The binder covered a largely hydrophobic surface on the SMP-LTD domain of Maintenance of mitochondrial morphology protein 1 from Schizosaccharomyces japonicus, made up of a helix near the domain's N-terminus and the neighbouring strands and loops. The starting design was a 63-residue minibinder with three helices. All structures and binding outcomes described here were computed, not measured.

Target sequence: EEESLDWFNVLVAQALSQIRQDAVSDDAALKKLQTLFNGKRKPSFLGPIHIKSISLGQRYPVFSNCRIQAQPDDTNGLRATMDLSLEDDIHFVVNTSAVLNVPRPAFAMLPVSLSVRIVHIRGKLSIYFSQSSKSAKRAYLNFTFDPDFDMGIEIQSLVGSRSKLQDIPKIAHIIETRIRKWFITRCVSPQFQQISIP

Starting binder sequence: MKSFEEMTPEERKELIERAVKAARKYAKNNGEMFFKFLERLSKFFAGNSFLSEFFKEFMKELK

A model of the two together, with the target as the first chain:
Amino acid sequence: EEESLDWFNVLVAQALSQIRQDAVSDDAALKKLQTLFNGKRKPSFLGPIHIKSISLGQRYPVFSNCRIQAQPDDTNGLRATMDLSLEDDIHFVVNTSAVLNVPRPAFAMLPVSLSVRIVHIRGKLSIYFSQSSKSAKRAYLNFTFDPDFDMGIEIQSLVGSRSKLQDIPKIAHIIETRIRKWFITRCVSPQFQQISIP
Amino acid sequence: MKSFEEMTPEERKELIERAVKAARKYAKNNGEMFFKFLERLSKFFAGNSFLSEFFKEFMKELK
């Protein structure tokens, strides 16, 4: 029985509904995803990555086992820890190419189209408040995941891909690795996400 | 789930009542820390219509 977190599940569902609406309206999610995948050290066998479509899913995280505690080193600090489980179909289509660089750079380019799905995220979430060391007036809400989180990513080749079967697993691995690294470097302890009071 | 802005007044009332009831049940078991946590959390989402109404309703019956 997890009745103690229904209030939080509802709050998050409402916030997520708004984020999904905003992201679709402004193509903001598409632009961020394009930047993520076309980052600095893209392998030479991988062409430019274009995101064809995006769906941010329709379901909501379920939270359970929430504990709220004072932080050990901050008499005014509060920390909530809870389990998070999201099963959804966060989905986007990636169009790119396998680049053949023999006998010379970019000698041939073979189209690749992939369906990328994030099918679940599970982990322990911590939410805590902090203040700027420079100014006691600025307050922050921080959240982070424990390192032993689980993210299910499924990638499938779509009709129209003409590269070798060997290239597709390599490209899919790169995409999966970049998604996982993005999450780890932004949202997983000791990294954290932070919101300030407007 | 529909966003709060897409709901009828009756749907909004029911959602708020459910959320407040659950929050009060949790508060019985966690007391002052839960109240402080919720109060702080609501400040970061002051522009959110659901959270504003939720907190307003939660505070009404807290005495």
């Amino acid at each position: 029985e997890e009745e103690s977190l229904d209030w939080f599940n509802v709050l998050v569902a409402q916030a997520l509904s708004q984020i999904r609406q905003d992201a679709v309206s402004d193509d903001a999610a598409l632009k961020k995803l394009q930047t993520l995948f076309n980052g600095k050290r893209k392998p030479s066998f991988l062409g430019p990555i274009h995101i064809k479509s995006i769906s941010l899913g329709q379901r909501y995280p379920v939270f359970s086992n929430c504990r709220i505690q004072a932080q050990p080193d901050d008499t005014n600090g509060l920390r909530a820890t809870m389990d998070l489980s999201l099963e959804d179909d966060i989905h986007f289509v990636v169009n790119t190419s396998a680049v053949l660089n023999v006998p010379r750079p970019a000698f041939a380019m073979l189209p690749v189209s992939l369906s990328v799905r994030i099918v679940h995220i599970r982990g322990k979430l911590s939410i805590y408040f902090s203040q700027s060391s420079k100014s006691a007036k600025r307050a922050y809400l921080n959240f982070t995941f424990d390192p032993d989180f689980d993210m299910g990513i499924e990638i499938q080749s779509l009709v129209g891909s003409r590269s070798k079967l060997q290239d597709i697993p390599k490209i899919a691995h790169i995409i999966e690795t970049r998604i996982r690294k993005w999450f780890i470097t932004r949202c997983v302890s000791p990294q954290f996400q932070q919101i300030s009071i407007p | 789930m529909k966003s709060f802005e897409e709901m009828t007044p009756e749907e909004r009332k029911e959602l708020i009542e459910r959320a407040v009831k659950a929050a009060r049940k949790y508060a019985k078991n966690n007391g002052e820390m839960f109240f402080k946590f919720l109060e702080r959390l609501s400040k970061f989402f002051a522009g959110n219509s659901f959270l504003s109404e939720f907190f307003k309703e939660f505070m009404k019956e807290l005495k």

Each mutant was compared with its parent sequence, the best design at that point. All edits were to the binder.

## Mutant 1: F50Y, L62V

In helix 3, F50 lay against target V10, L11 and Q14, while L62 had no consistent target contact. The mutant probably underperformed in silico and was not kept. Y50 instead met target Q18 and hydrogen-bonded to it. Trading hydrophobic packing for a polar contact may have been unfavourable, although L62V was not tested separately.

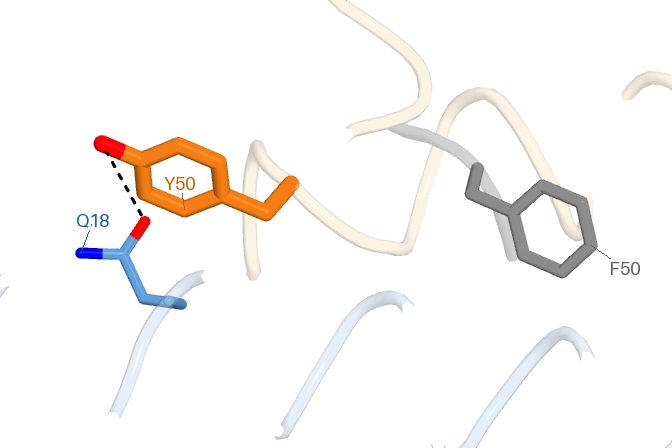
F50Y beside target Q18, with the old binder laid onto the new pose, the old side chain gray, the new one orange and the target residue blue. The close-ups each come from a single predicted structure, whose polar contacts are dashed; the text follows the consensus of the predictions, so the two can differ.

## Mutant 2: F44W, F50Q

F44 in helix 2 sat among target F129, A139, Y140, L141, I195, S196 and I197, and F50 faced the target helix. Predicted binding was reduced, and the edits were dropped. The complex could not be modelled reliably. Tryptophan may have been too bulky for its site, or glutamine too polar for target V10 and L11.

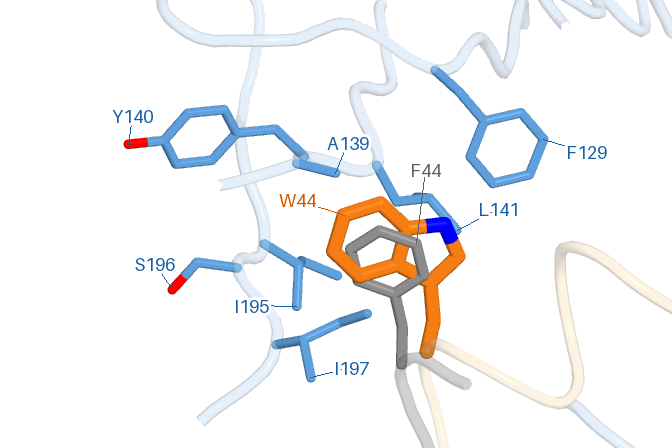
F44W with target F129, A139, Y140, L141, I195, S196 and I197.

## Mutant 3: E39D

E39 in helix 2 made no lasting contact with the target. The mutant ranked lower and was discarded. Its placement was uncertain, and contacts did not explain the result. Aspartate favours helices less than glutamate does, so it may have destabilised helix 2.

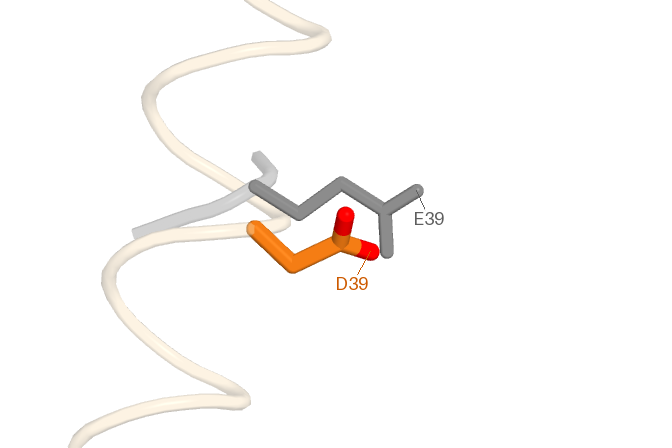
E39D, with no target residue near enough to be drawn.

## Mutant 4: F4W, A22S, A23G, Y26F

The backbone of F4, in the N-terminal loop, hydrogen-bonded to target Q14. In helix 1, A22 and A23 rested on target W7, while Y26 touched target L5 and hydrogen-bonded to the backbone of target C66. The mutant came out slightly ahead in the prediction and became the parent sequence.

W4 kept the backbone bond, and G23 only grazed target W7. S22 lay against target D6 and W7 and hydrogen-bonded to their backbone. F26 lost its hydrogen bond but nestled among target L5, W7, C66 and I68. A small hydrogen-bonding side chain and a nonpolar ring may have suited this end of the target helix, but no edit was isolated.

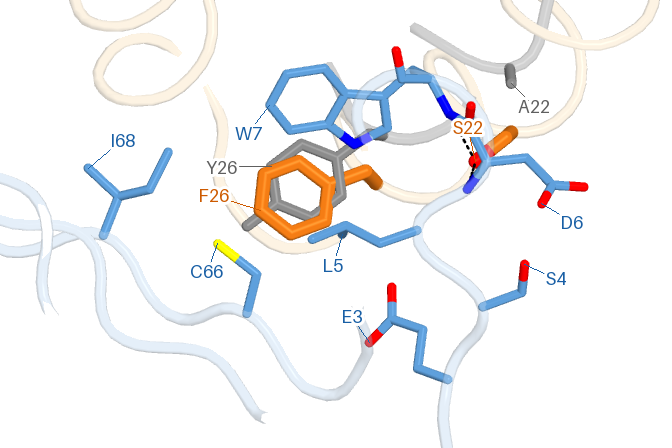
Y26F and A22S with target L5, D6, W7, C66, I68 and nearby residues.

## Mutant 5: S3P

S3, in the N-terminal loop, only brushed target Q14. Predicted binding was essentially unchanged, and the parent sequence stayed. P3 settled against target S17, Q18 and Q21, but binder F37 and F44 lost touch with target L78 and A139, respectively, perhaps offsetting any gain.

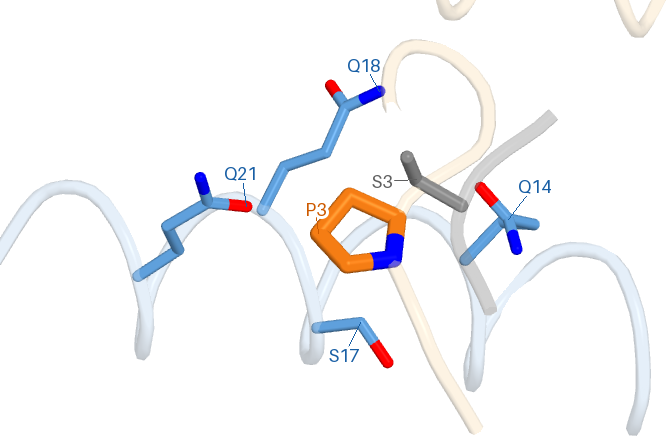
S3P with target Q14, S17, Q18 and Q21.

## Mutant 6: M33D

M33 in helix 2 lay along target I68, Q69 and A70. The mutant ranked about level with the parent sequence and was not adopted. D33 reached only target I68. Tolerance of a short, charged side chain suggested that the methionine's packing contributed little.

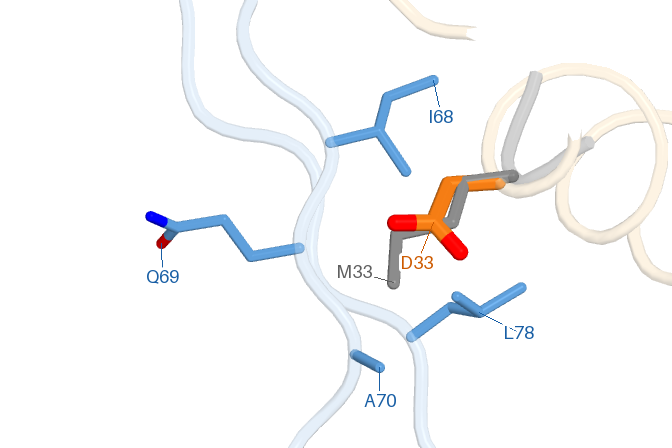
M33D with target I68, Q69, A70 and L78.

## Mutant 7: F37V

F37 in helix 2 bridged W7 on the target helix and I68, L78, A80, I127 and F129 on the target strands. The mutant fell far behind in the prediction and was rejected. No dependable binding arrangement emerged. Valine was probably too small to fill this hydrophobic pocket, and its branched side chain is also less suited to a helix.

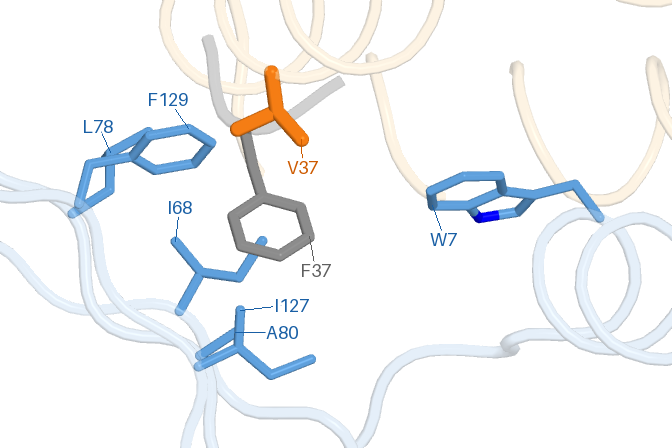
F37V with target W7, I68, L78, A80, I127 and F129.

## Mutant 8: M1L

The binder's first residue touched target A13 and Y60, and its backbone hydrogen-bonded to the latter. The edit made little difference in silico and was not retained. L1 kept only the packing against target Y60, suggesting that the other contacts at this loop end were dispensable.

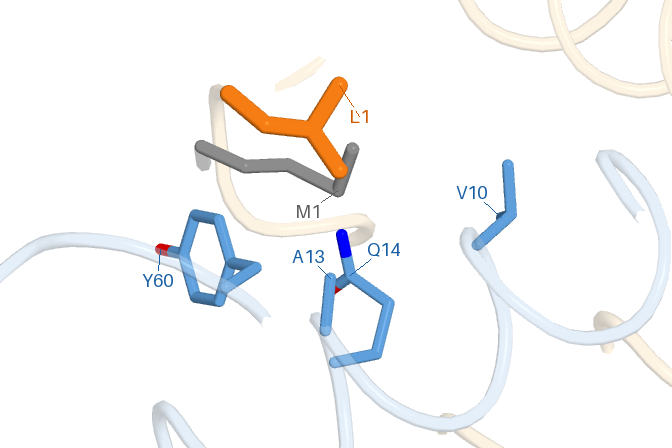
M1L with target V10, A13, Q14 and Y60.

## Mutant 9: S3P, F54M

Loop residue S3 lightly touched target Q14, and F54 in helix 3 covered target V10 and L11. This mutant outperformed the parent sequence in silico by a large margin and replaced it.

P3 only skimmed target Q14, S17 and Q21, while M54 lay against target L11 and Q14. Binder M1, A19 and F45 gained contacts with target Q14, V10 and A15, respectively. Because S3P alone had been neutral, the gain probably depended on F54M, by itself or together with the proline. Flexible methionine may have let the binder seat more closely against the target helix than a rigid ring allowed.

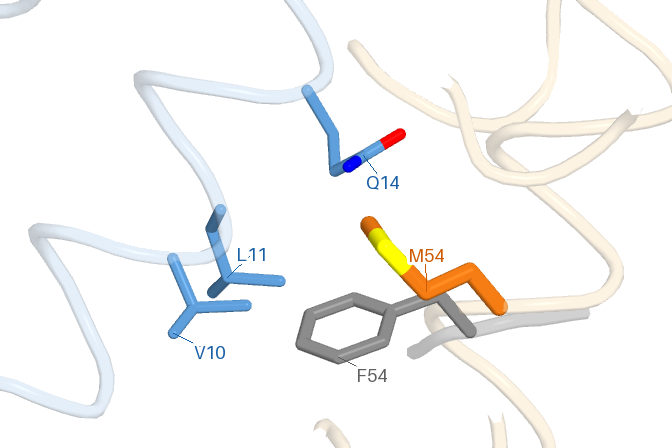
F54M with target V10, L11 and Q14.

## Mutant 10: A19W, R40N

A19 in helix 1 touched target V10. R40 in helix 2 lay across target N76, L78 and F129 and hydrogen-bonded to the N76 backbone. The pair ranked lower and was dropped.

W19 contacted target W7, V10 and L11 and bonded to the W7 backbone, but N40 kept only target F129. Binder R18 also lost its salt bridge to target D6. Asparagine's short reach, crowding by tryptophan, or both may have outweighed the new contacts.

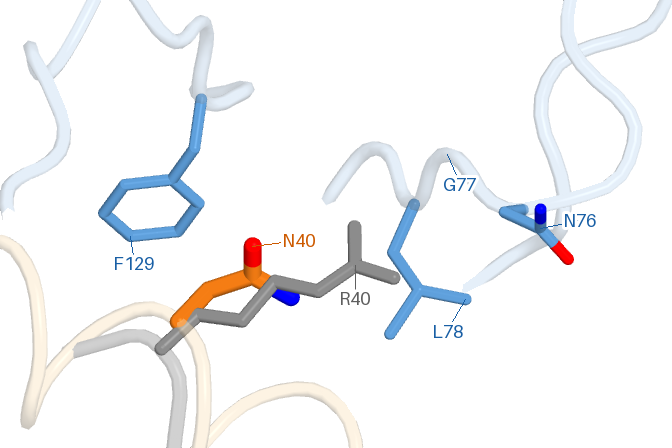
R40N with target N76, G77, L78 and F129.

## Mutant 11: F45Y

F45 in helix 2 rested on target L11 and A15. Predicted binding was slightly improved, and the edit was carried forward. Y45 preserved both contacts and added a hydrogen bond to the backbone of target L11, while binder E6 gained one to target Q21. The hydroxyl probably helped by finding a polar partner without sacrificing the ring's packing.

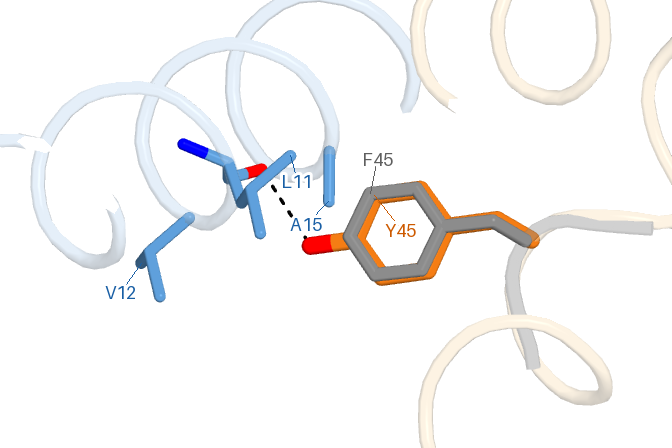
F45Y with target L11, V12 and A15.

## Mutant 12: R18K, S22Y, F26W, L51Y

In helix 1, R18 formed a salt bridge with target D6 and touched target V10, S22 bonded to the backbone of target D6 and W7, and F26 sat among target L5, W7, C66 and I68. L51 in helix 3 met target Q14 and A15. The mutant ranked far lower, so the parent sequence stood. The binder could not be placed with confidence. Enlarging three interface side chains may have caused crowding, and lysine may have weakened the salt bridge, but these effects could not be separated.

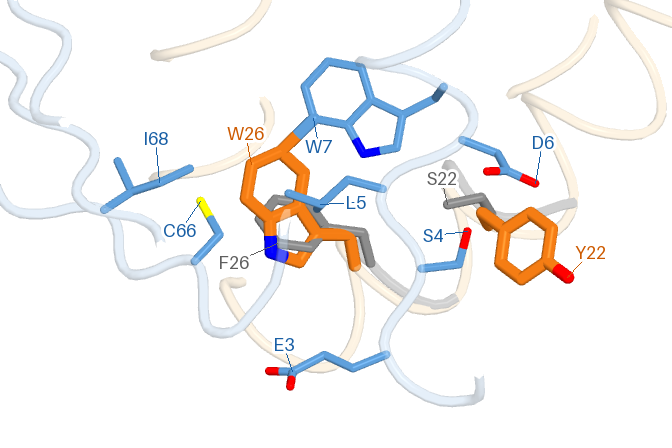
F26W and S22Y with target L5, D6, W7, C66, I68 and nearby residues.

## Mutant 13: P3L, W4Y, E5K, F34L

In the N-terminal loop, P3 touched target S17, the W4 backbone bonded to target Q14, and E5 hydrogen-bonded to target Q21. F34 in helix 2 leaned on target W7. Predicted binding was greatly reduced, and none of the edits was kept. The modelled complex was too uncertain to interpret. Disruption of the loop or loss of aromatic packing against target W7 could have been responsible.

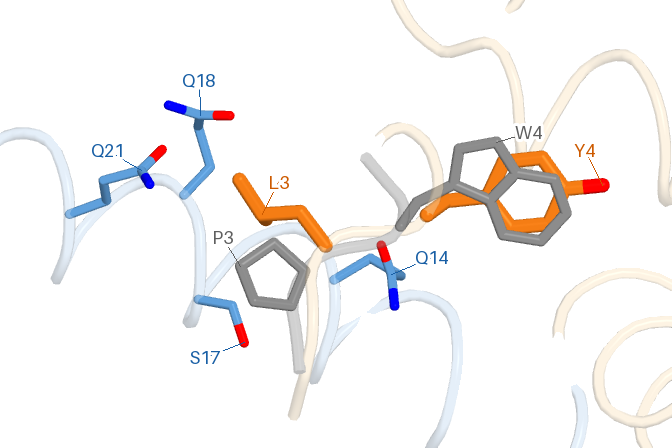
P3L and W4Y with target Q14, S17, Q18 and Q21.

## Mutant 14: L15F, L38M

L15 in helix 1 contacted target V10 and Q14, and L38 in helix 2 contacted target W7. The mutant heavily underperformed in silico and was set aside. Both new side chains kept those partners, but binder R18 lost its salt bridge to target D6, and binder E6 its hydrogen bond to target Q21. Altered side-chain shapes may have shifted the binder enough to break these polar links.

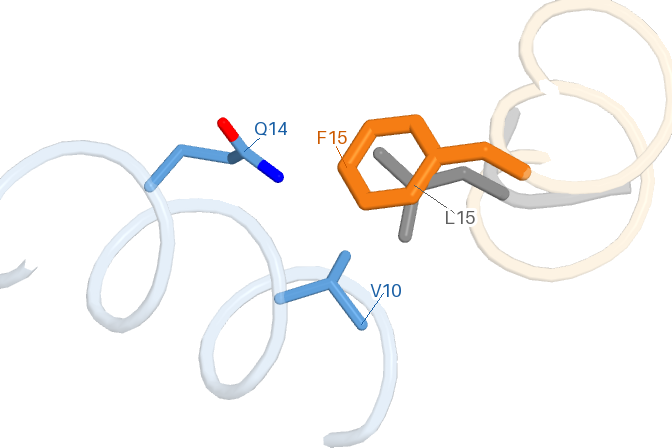
L15F with target V10 and Q14.

## The resulting design

The best design was mutant 11, carrying S3P, F4W, A22S, A23G, Y26F, F45Y and F54M. It ranked far higher than the starting design, and its interface was predicted with confidence.

Final binder sequence: MKPWEEMTPEERKELIERAVKSGRKFAKNNGEMFFKFLERLSKFYAGNSFLSEMFKEFMKELK

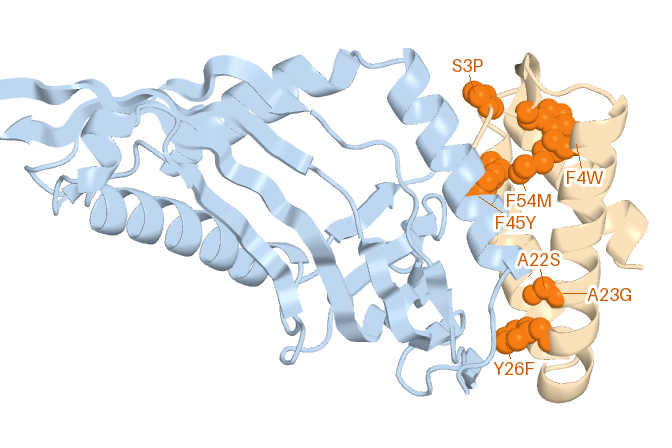
The final complex, with the target pale blue, the binder pale orange and the side chains that differ from the start as orange spheres.

The predictions favoured a hydrophobic centre bordered by polar contacts. The clearest need was a large hydrophobic side chain at binder position 37, where phenylalanine joined target W7 to the strands. Binder F44 and the long R40 also covered the strands, although neither was edited alone. Around target W7, the favoured binder had aromatic F26 and F34 and a small, hydrogen-bonding S22. Farther along the target helix, the predictions preferred flexible methionine at binder position 54, tested alongside P3, and slightly preferred tyrosine at 45. Binder positions 1 and 33 tolerated the substitutions tried.

The predictions disfavoured valine at binder position 37 and aspartate at 39, even though the latter lay outside the interface. They also disfavoured combinations that added bulk at binder positions 15, 19, 22, 26, 44 or 51, made 50 more polar, changed the N-terminal loop together with F34, or broke the salt bridge between binder R18 and target D6.